# Fitting a nanobody to a sulfur carrier's sheet and tail

How can one binder cover a nonpolar patch of sheet and also hold a tail that offers little besides backbone? This is the problem posed by the molybdopterin synthase sulfur carrier subunit from a Phycisphaerae bacterium. All structures and binding effects here are computed estimates, untested by experiment.

Target sequence: MAGDNITCTVLLFAKAAEVFGKRETQLTLPVQSTGNDLFGLLSEQVPEFAQLKCTCAIAVNKTLCSFETPIEDKAVVAILPPVSGG

Starting nanobody (VHH): QVQLQQSGGGLVQAGGSLRLSCAASGRTDDIYVTGWFRQAPGKEREFVGGILWDYGYPTYADSVRGRFTISRDDAKATVYLQMNSLKPEDTAVYYCATDYDYDREPDSDEYDIWGQGTQVTVSS

Folding the sequences together gives this model.
């Protein structure tokens, strides 16, 4: 009995948290959604977020992944901006 | 509190390699990022690269990209800077530093705790 959707927790770090306005949010996505889809949904909520995609990495359950990687139900997804020194 | 102990460094010929270590002790669970910096005499300190601890995600300054690699050993709470293809302009005192606050504004990348520094000298 597969549902049509998954739910995941998104953790937002540093610049990503500042731009989005939260450190954490919950998303509901269709089954087989990827990091690209997740990032798109975040960008629909906060349009300025779209500019971060080219500089951020994504991790699913603390494992760095490509944006094409499917997200499993109940995954914890982290959006990781690059480290800077100032 | 966290303390950072650096090791490695020394004198090496151009084209050579060195590995620097930055071992953290104390309360290491909350470390967000460890950065590497360097400062040559008479110059401003510059960012070399850094790594997000929980994710093992490294970032590099353009001047070292492709030559330096940052990695971490969770069991030893240690971050490494592997420096390959060294050039005389890499000569500097290298510092590691940590920051706990991932909620800070993007412009606020100041690091809270600093290692003691280690000299790297690259001869021609």
């Amino acid at each position: 009995m597969a549902g049509d959707n998954i739910t995941c927790t998104v953790l937002l770090f540093a610049k990503a948290a500042e731009v989005f306005g939260k450190r954490e949010t919950q998303l509901t996505l269709p089954v087989q959604s990827t990091g690209n889809d997740l990032f798109g949904l975040l960008s629909e909520q906060v349009p300025e977020f779209a500019q971060l995609k080219c500089t951020c990495a994504i991790a699913v359950n603390k494992t760095l992944c490509s944006f094409e990687t499917p997200i499993e139900d109940k995954a914890v997804v982290a959006i990781l901006p690059p480290v800077s020194g100032g | 509190q966290v303390q950072l102990q650096q090791s490695g460094g020394g004198l090496v010929q151009a084209g050579g390699s060195l590995r620097l270590s930055c071992a953290a002790s104390g309360r290491t669970d909350d470390i967000y990022v460890t950065g590497w910096f360097r400062q040559a005499p008479g110059k401003e300190r510059e960012f070399v690269g850094g790594i997000l601890w929980d994710y093992g995600y490294p970032t590099y300054a353009d001047s070292v990209r492709g030559r330096f690699t940052i990695s971490r050993d969770d069991a030893k709470a240690t971050v490494y800077l592997q420096m390959n293809s060294l050039k005389p302009e890499d000569t500097a005192v290298y510092y590691c530093a940590t920051d706990y606050d991932y909620d800070r504004e993007p412009d606020s990348d100041e690091y809270d705790i600093w290692g003691q520094g280690t000299q790297v000298t690259v001869s021609s």

Numbering runs sequentially along each chain, without an antibody scheme. Each candidate is compared with the parent sequence, the best design so far.

## CDR2 on the sheet and the flanking loops

The binder's Pro106, in CDR3, only grazes Ser84 in the target's tail. In what direction, if any, would P106D move binding?

Prediction: Downward. The candidate has no reliable pose, so contacts cannot explain the decline.

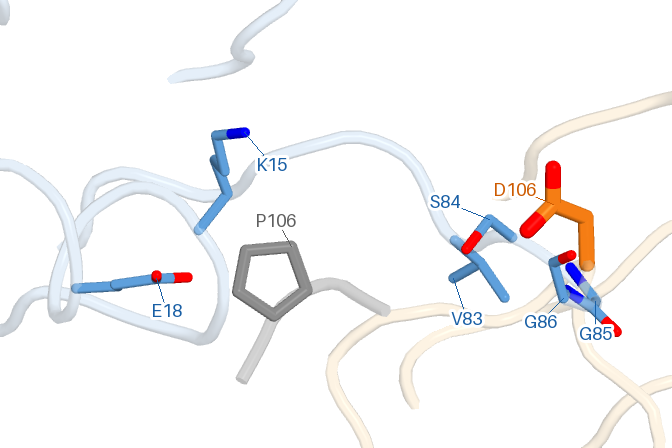
P106D, overlaid on the parent's pose near target Lys15, Glu18 and Val83 to Gly86, with the old side chain gray, the new one orange and target residues blue. In every panel, a dashed line is a polar contact in that particular model; the discussion ignores those that don't recur across predictions.

The binder's Tyr57, in CDR2, rests against target Ala57, Leu64 and Leu80. Would Y57R hurt the binder's grip?

Prediction: Yes, it would weaken binding. Its placement is uncertain, but charged arginine is probably a poor partner for these nonpolar residues.

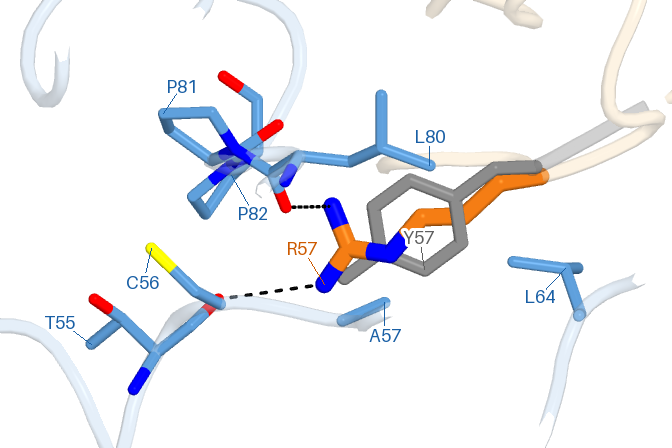
Y57R beside target Ala57, Leu64 and Leu80.

Nearby, the binder's Tyr55 lies among target Phe13, Ala59, Lys62, Ala78 and Leu80. Does binding rise after Y55I?

Prediction: No, it falls. No dependable pose emerges. Isoleucine is hydrophobic but may be too short to span this patch as the ring does.

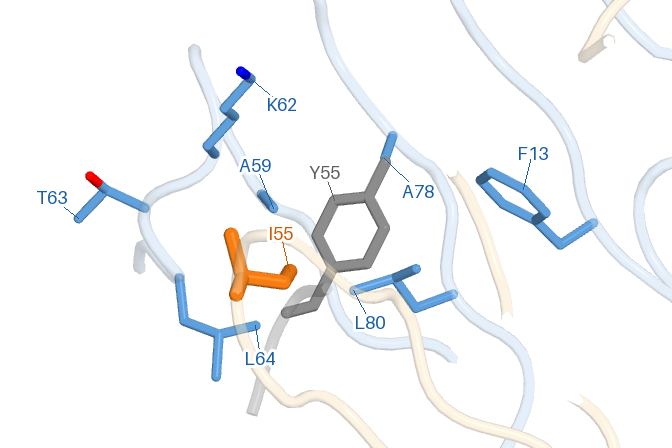
Y55I with target Phe13, Ala59, Lys62, Ala78 and Leu80.

In the binder, Ile51 of CDR2 has no steady contact, Tyr57 covers target Ala57, Leu64 and Leu80, and Asp103 of CDR3 forms a salt bridge with target Arg23. Is I51H + Y57W + D103I better, worse or the same for binding?

Prediction: Worse. The complex is not modeled with confidence. The lost charge, the larger ring or the new histidine could each be responsible.

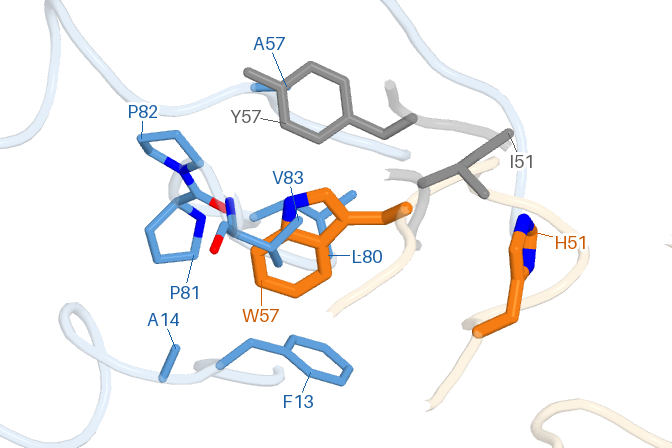
Y57W and I51H near target Phe13, Ala57 and Leu80 to Val83.

The binder's Tyr32, in CDR1, leans on target Phe13, while Pro106 skims target Ser84. Does Y32F + P106W strengthen or weaken the complex?

Prediction: It weakens it, leaving the starting design as the parent sequence. There is no trustworthy pose, and the effect of removing a hydroxyl cannot be separated from that of adding bulk to CDR3.

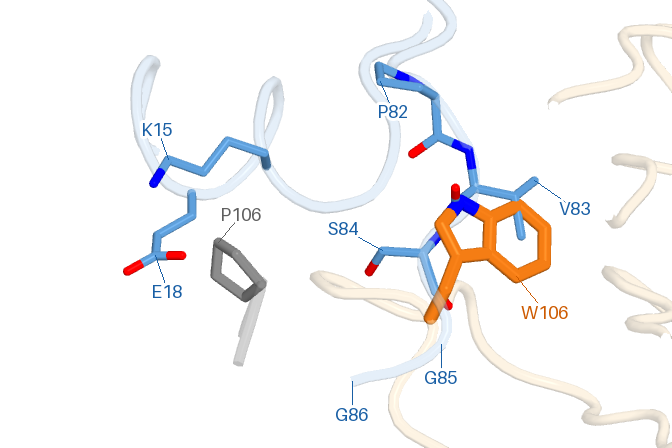
P106W, overlaid on the parent's pose near target Lys15, Glu18 and Pro82 to Gly86.

## Where the sheet meets the tail

The binder's Leu52, in CDR2, touches target Leu80 and Val83, while Asp109 in CDR3 has no steady partner. Which way, if at all, would L52I + D109N move binding?

Prediction: Sharply upward, and both replacements enter the parent sequence. Ile52 keeps leucine's contacts, Asn109 hydrogen-bonds to the backbone and side chain of target Ser84, and binder Tyr111 now meets target Gly85. The salt bridge from Asp103 to target Arg23 is lost. A better hold on the tail plausibly outweighs that loss, although neither replacement is tested alone.

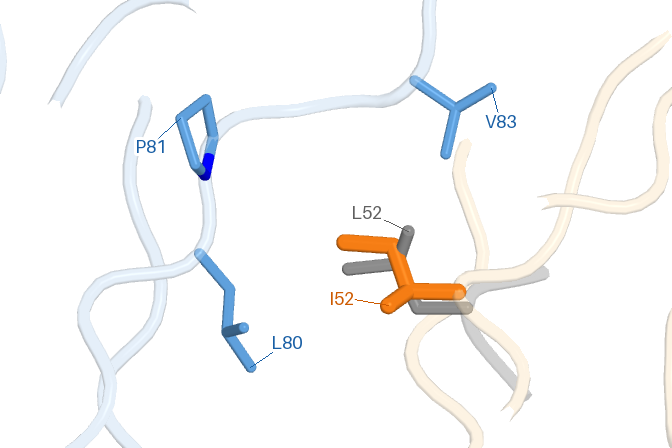
L52I beside target Leu80, Pro81 and Val83.

The binder's Tyr57 still covers target Ala57, Leu64 and Leu80. Would Y57I loosen the grip?

Prediction: Yes, greatly. Ile57 reaches only Leu64, and binder Thr59 loses its hydrogen bond to the backbone of target Val83. Together with the arginine result, this suggests that the position needs both breadth and a largely nonpolar face.

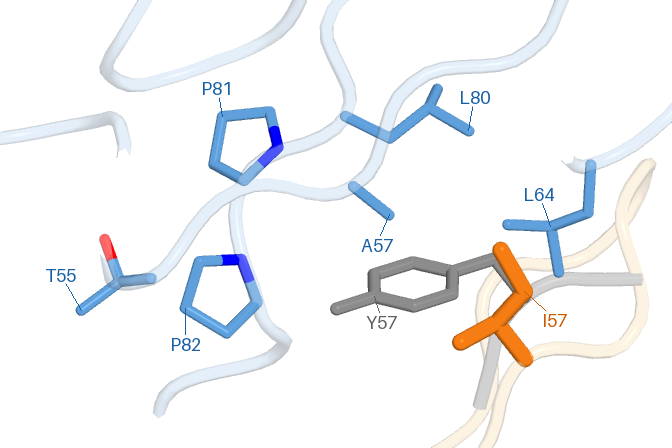
Y57I with target Ala57, Leu64 and Leu80.

The binder's Ile52 contacts target Leu80 and Val83. In CDR3, Arg104 brushes target Arg23, and Pro106 now sits against Ala17 and Glu18 of the target's helix. Can you determine whether binding rises after I52Y + R104Y + P106D?

Prediction: Yes, it rises, and all three replacements are carried forward. Tyr52 keeps the old contacts, adds target Phe13 and Pro81, and hydrogen-bonds to the Pro81 backbone. Tyr104 lies against target Ala17, Glu18, Gly21 and Arg23 and bonds to the Gly21 backbone, while Asp106 has no steady contact. Binder Tyr32 and Tyr102 gain hydrogen bonds to the backbone of target Ala14.

The new tyrosines may help by combining packing with hydrogen bonding, but the credit cannot be divided. P106D alone is unfavorable in the starting design and may simply be tolerated here.

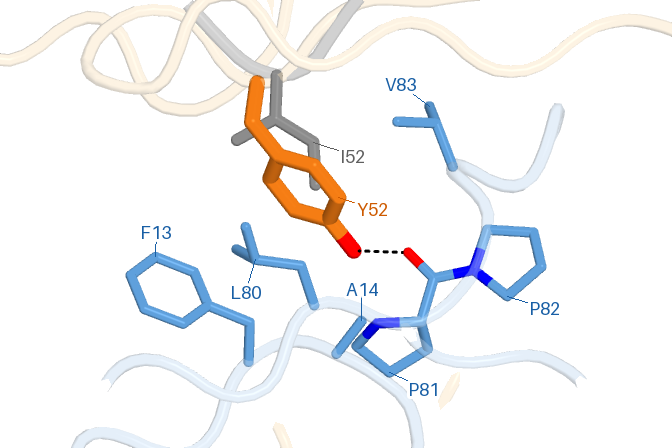
I52Y among target Phe13, Leu80, Pro81 and Val83.

The binder's Tyr55 continues to span target Phe13, Ala59, Lys62, Ala78 and Leu80. Does Y55L make the complex stronger or weaker?

Prediction: Much weaker. Leu55 makes no steady contact and the binder shifts, with its Tyr32 switching its hydrogen bond from the backbone of target Ala14 to that of Pro81. Binder Phe47 leaves target Gly85, and Tyr52 stops packing against target Pro81. Like isoleucine, leucine seems unable to stand in for this ring.

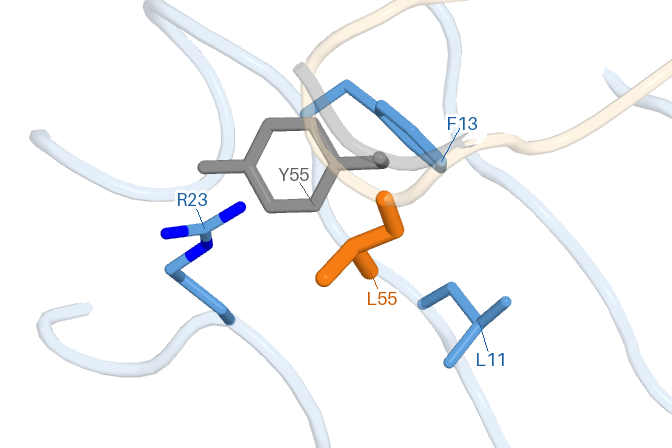
Y55L, with the old binder overlaid on the new pose near target Leu11, Phe13 and Arg23.

The binder's Gly50, in CDR2, lightly touches target Val83. In CDR3, Tyr102 packs against and hydrogen-bonds to target Ala14, and Ser108 meets target Gly86. Is G50W + Y102M + S108N better than the parent sequence, worse or the same?

Prediction: Far worse. Trp50 reaches target Pro82 and Val83, but Met102 only grazes target Arg23 and Asn108 has no steady partner. The pose shifts, and framework residues Phe37 and Phe47 lose target Gly85 and Val83, respectively. Tryptophan may crowd the tail, though the CDR3 losses could matter as much.

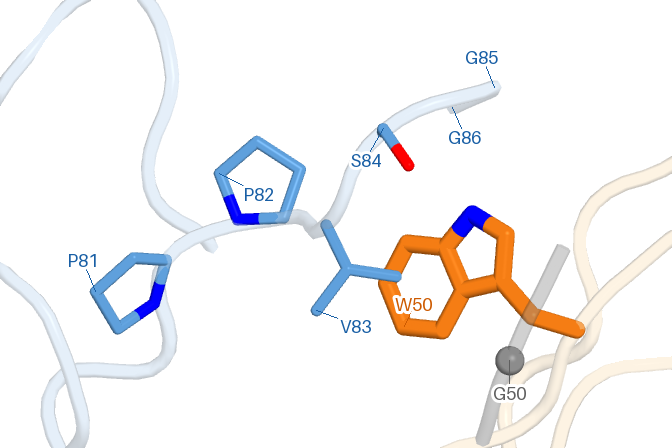
G50W beside target Pro81 to Gly86.

## The center and rim of the interface

The binder's Gly56 sits between Tyr55 and Tyr57 with no steady target contact. In what direction, if any, would G56D move binding?

Prediction: Upward, so Asp56 joins the parent sequence. It scarcely touches target Leu64, while binder Tyr102 gains a hydrogen bond from its backbone to target Arg23. The local contacts do not explain the gain; replacing flexible glycine might steady CDR2.

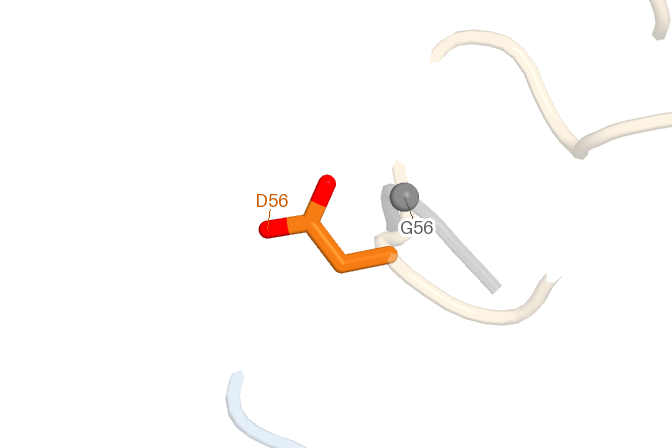
G56D, with no target residue close enough to be drawn.

The binder's Val33, in CDR1, touches target Val83. Tyr52 contacts target Phe13, Leu80, Pro81 and Val83 and bonds to the Pro81 backbone. Would V33A + Y52L hurt the grip?

Prediction: Yes, severely. Ala33 still meets Val83, but Leu52 keeps only Leu80 and Val83. Binder Tyr57 loses target Leu80, Thr59 loses its bond to target Val83, and Tyr32 again redirects its bond to target Pro81. A new contact between binder Asp101 and target Phe13 does not compensate. The two smaller side chains probably leave the center underfilled.

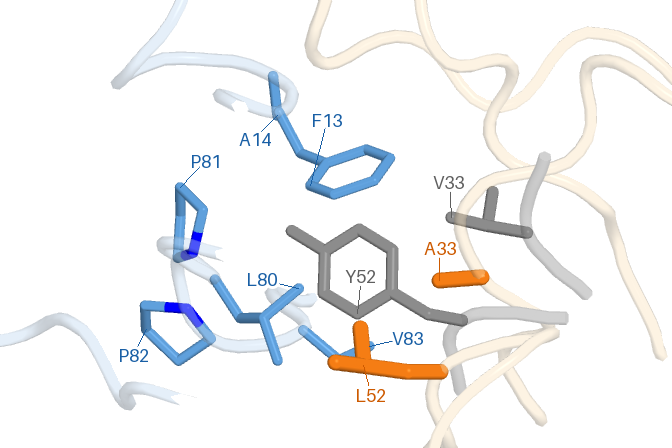
Y52L and V33A near target Phe13, Leu80, Pro81 and Val83.

Y52E replaces only that central binder ring, with its packing and its bond to target Pro81. Does binding rise?

Prediction: No, it falls steeply. Glu52 merely brushes target Val83. Binder Tyr32 loses its bond to target Ala14, and Tyr102 loses its bond to target Arg23 while picking up target Phe13. The likely costs are lost ring packing and a charge in nonpolar surroundings.

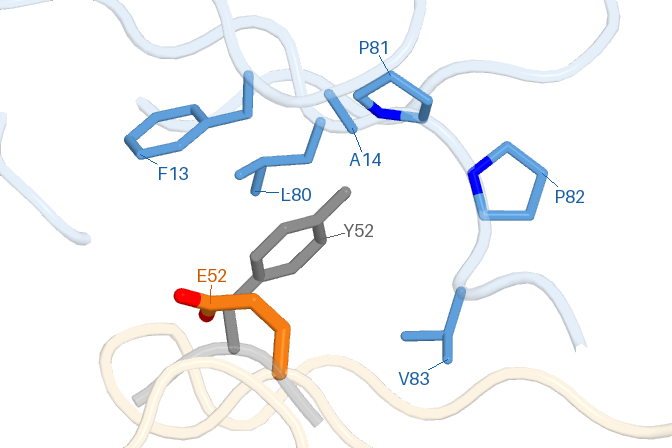
Y52E with target Phe13, Ala14 and Leu80 to Val83.

At the rim, the binder's Tyr104 touches target Ala17, Gly21 and Arg23 and bonds to the Gly21 backbone. Is Y104V better, worse or the same for binding?

Prediction: About the same, and the parent sequence keeps tyrosine. Val104 retains Ala17 and Arg23 but gives up Gly21, suggesting that this hydrogen bond adds little.

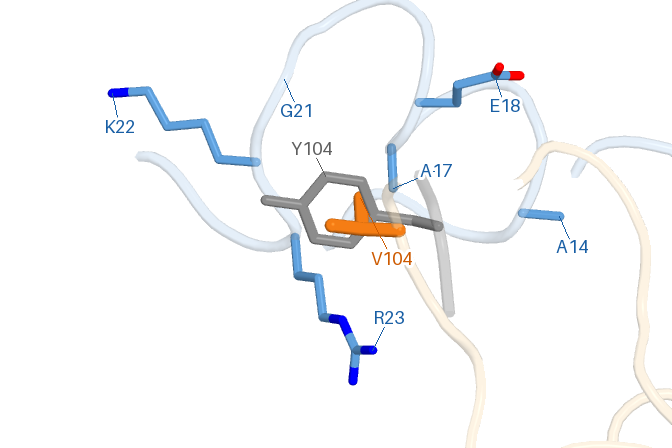
Y104V beside target Ala17, Gly21 and Arg23.

The binder's Tyr52 bridges the target's sheet and tail, Tyr104 covers target Ala17, Gly21 and Arg23, and Ser108 touches target Gly86. Does Y52I + Y104N + S108A strengthen or weaken the complex?

Prediction: It weakens it greatly. No convincing pose is found. Losing the central ring is a plausible cause, but isoleucine serves at position 52 in an earlier parent, and the other replacements may contribute.

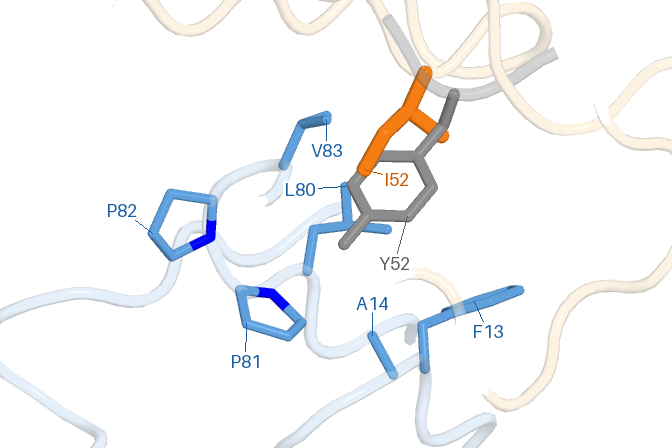
Y52I near target Phe13, Leu80, Pro81 and Val83.

In CDR2, Tyr52 and Tyr57 share target Leu80, while Thr59 touches target Pro82 and Val83 and bonds to the Val83 backbone. Which way, if at all, would Y52E + Y57F + T59L move binding?

Prediction: Far downward. The pose is too uncertain to read. Y52E is very damaging alone and could suffice, and leucine lacks threonine's hydrogen-bonding hydroxyl, so little can be inferred about Phe57.

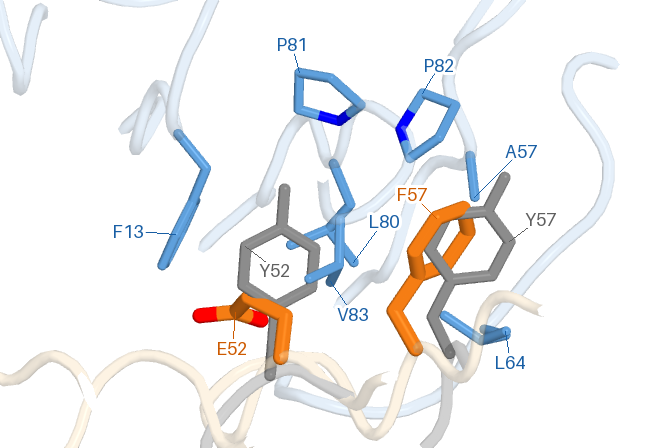
Y57F and Y52E, overlaid on the parent's pose near target Phe13, Ala57, Leu64, Leu80 and Val83.

## The whole interface

The best design is L52Y + G56D + R104Y + P106D + D109N relative to the start, and it is predicted to bind far better.

Final sequence: QVQLQQSGGGLVQAGGSLRLSCAASGRTDDIYVTGWFRQAPGKEREFVGGIYWDYDYPTYADSVRGRFTISRDDAKATVYLQMNSLKPEDTAVYYCATDYDYDYEDDSNEYDIWGQGTQVTVSS

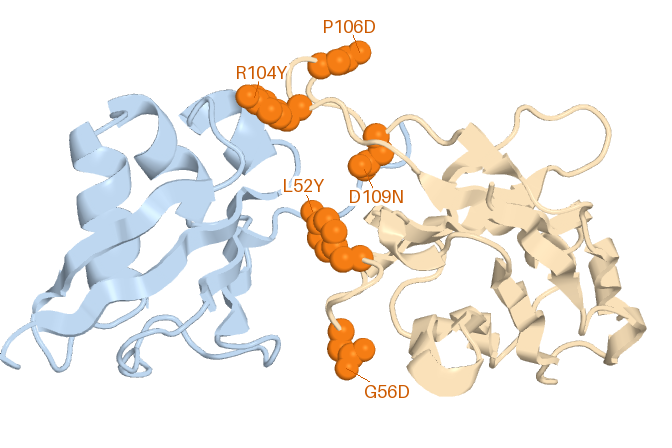
The final complex, with the target pale blue, the binder pale orange and side chains that differ from the start as orange spheres.

The predictions favor tyrosines at binder positions 52, 55 and 57, spread over the target's nonpolar surface around Phe13, Leu64, Leu80 and Val83. They also favor neutral groups that hydrogen-bond to the target's backbone: Tyr32 and Tyr102 to target Ala14, Tyr52 to Pro81, Thr59 to Val83, and Asn109 and Tyr111 to Ser84. The binder's Val33, Phe37 and Phe47 cradle the tail. Aspartate is preferred to glycine at binder position 56, while position 104 accepts tyrosine or valine.

The predictions disfavor glutamate at binder position 52, arginine at 57 and branched aliphatic side chains at 55 or 57. Bulk at position 50 is also suspect, though it is tested only in combination.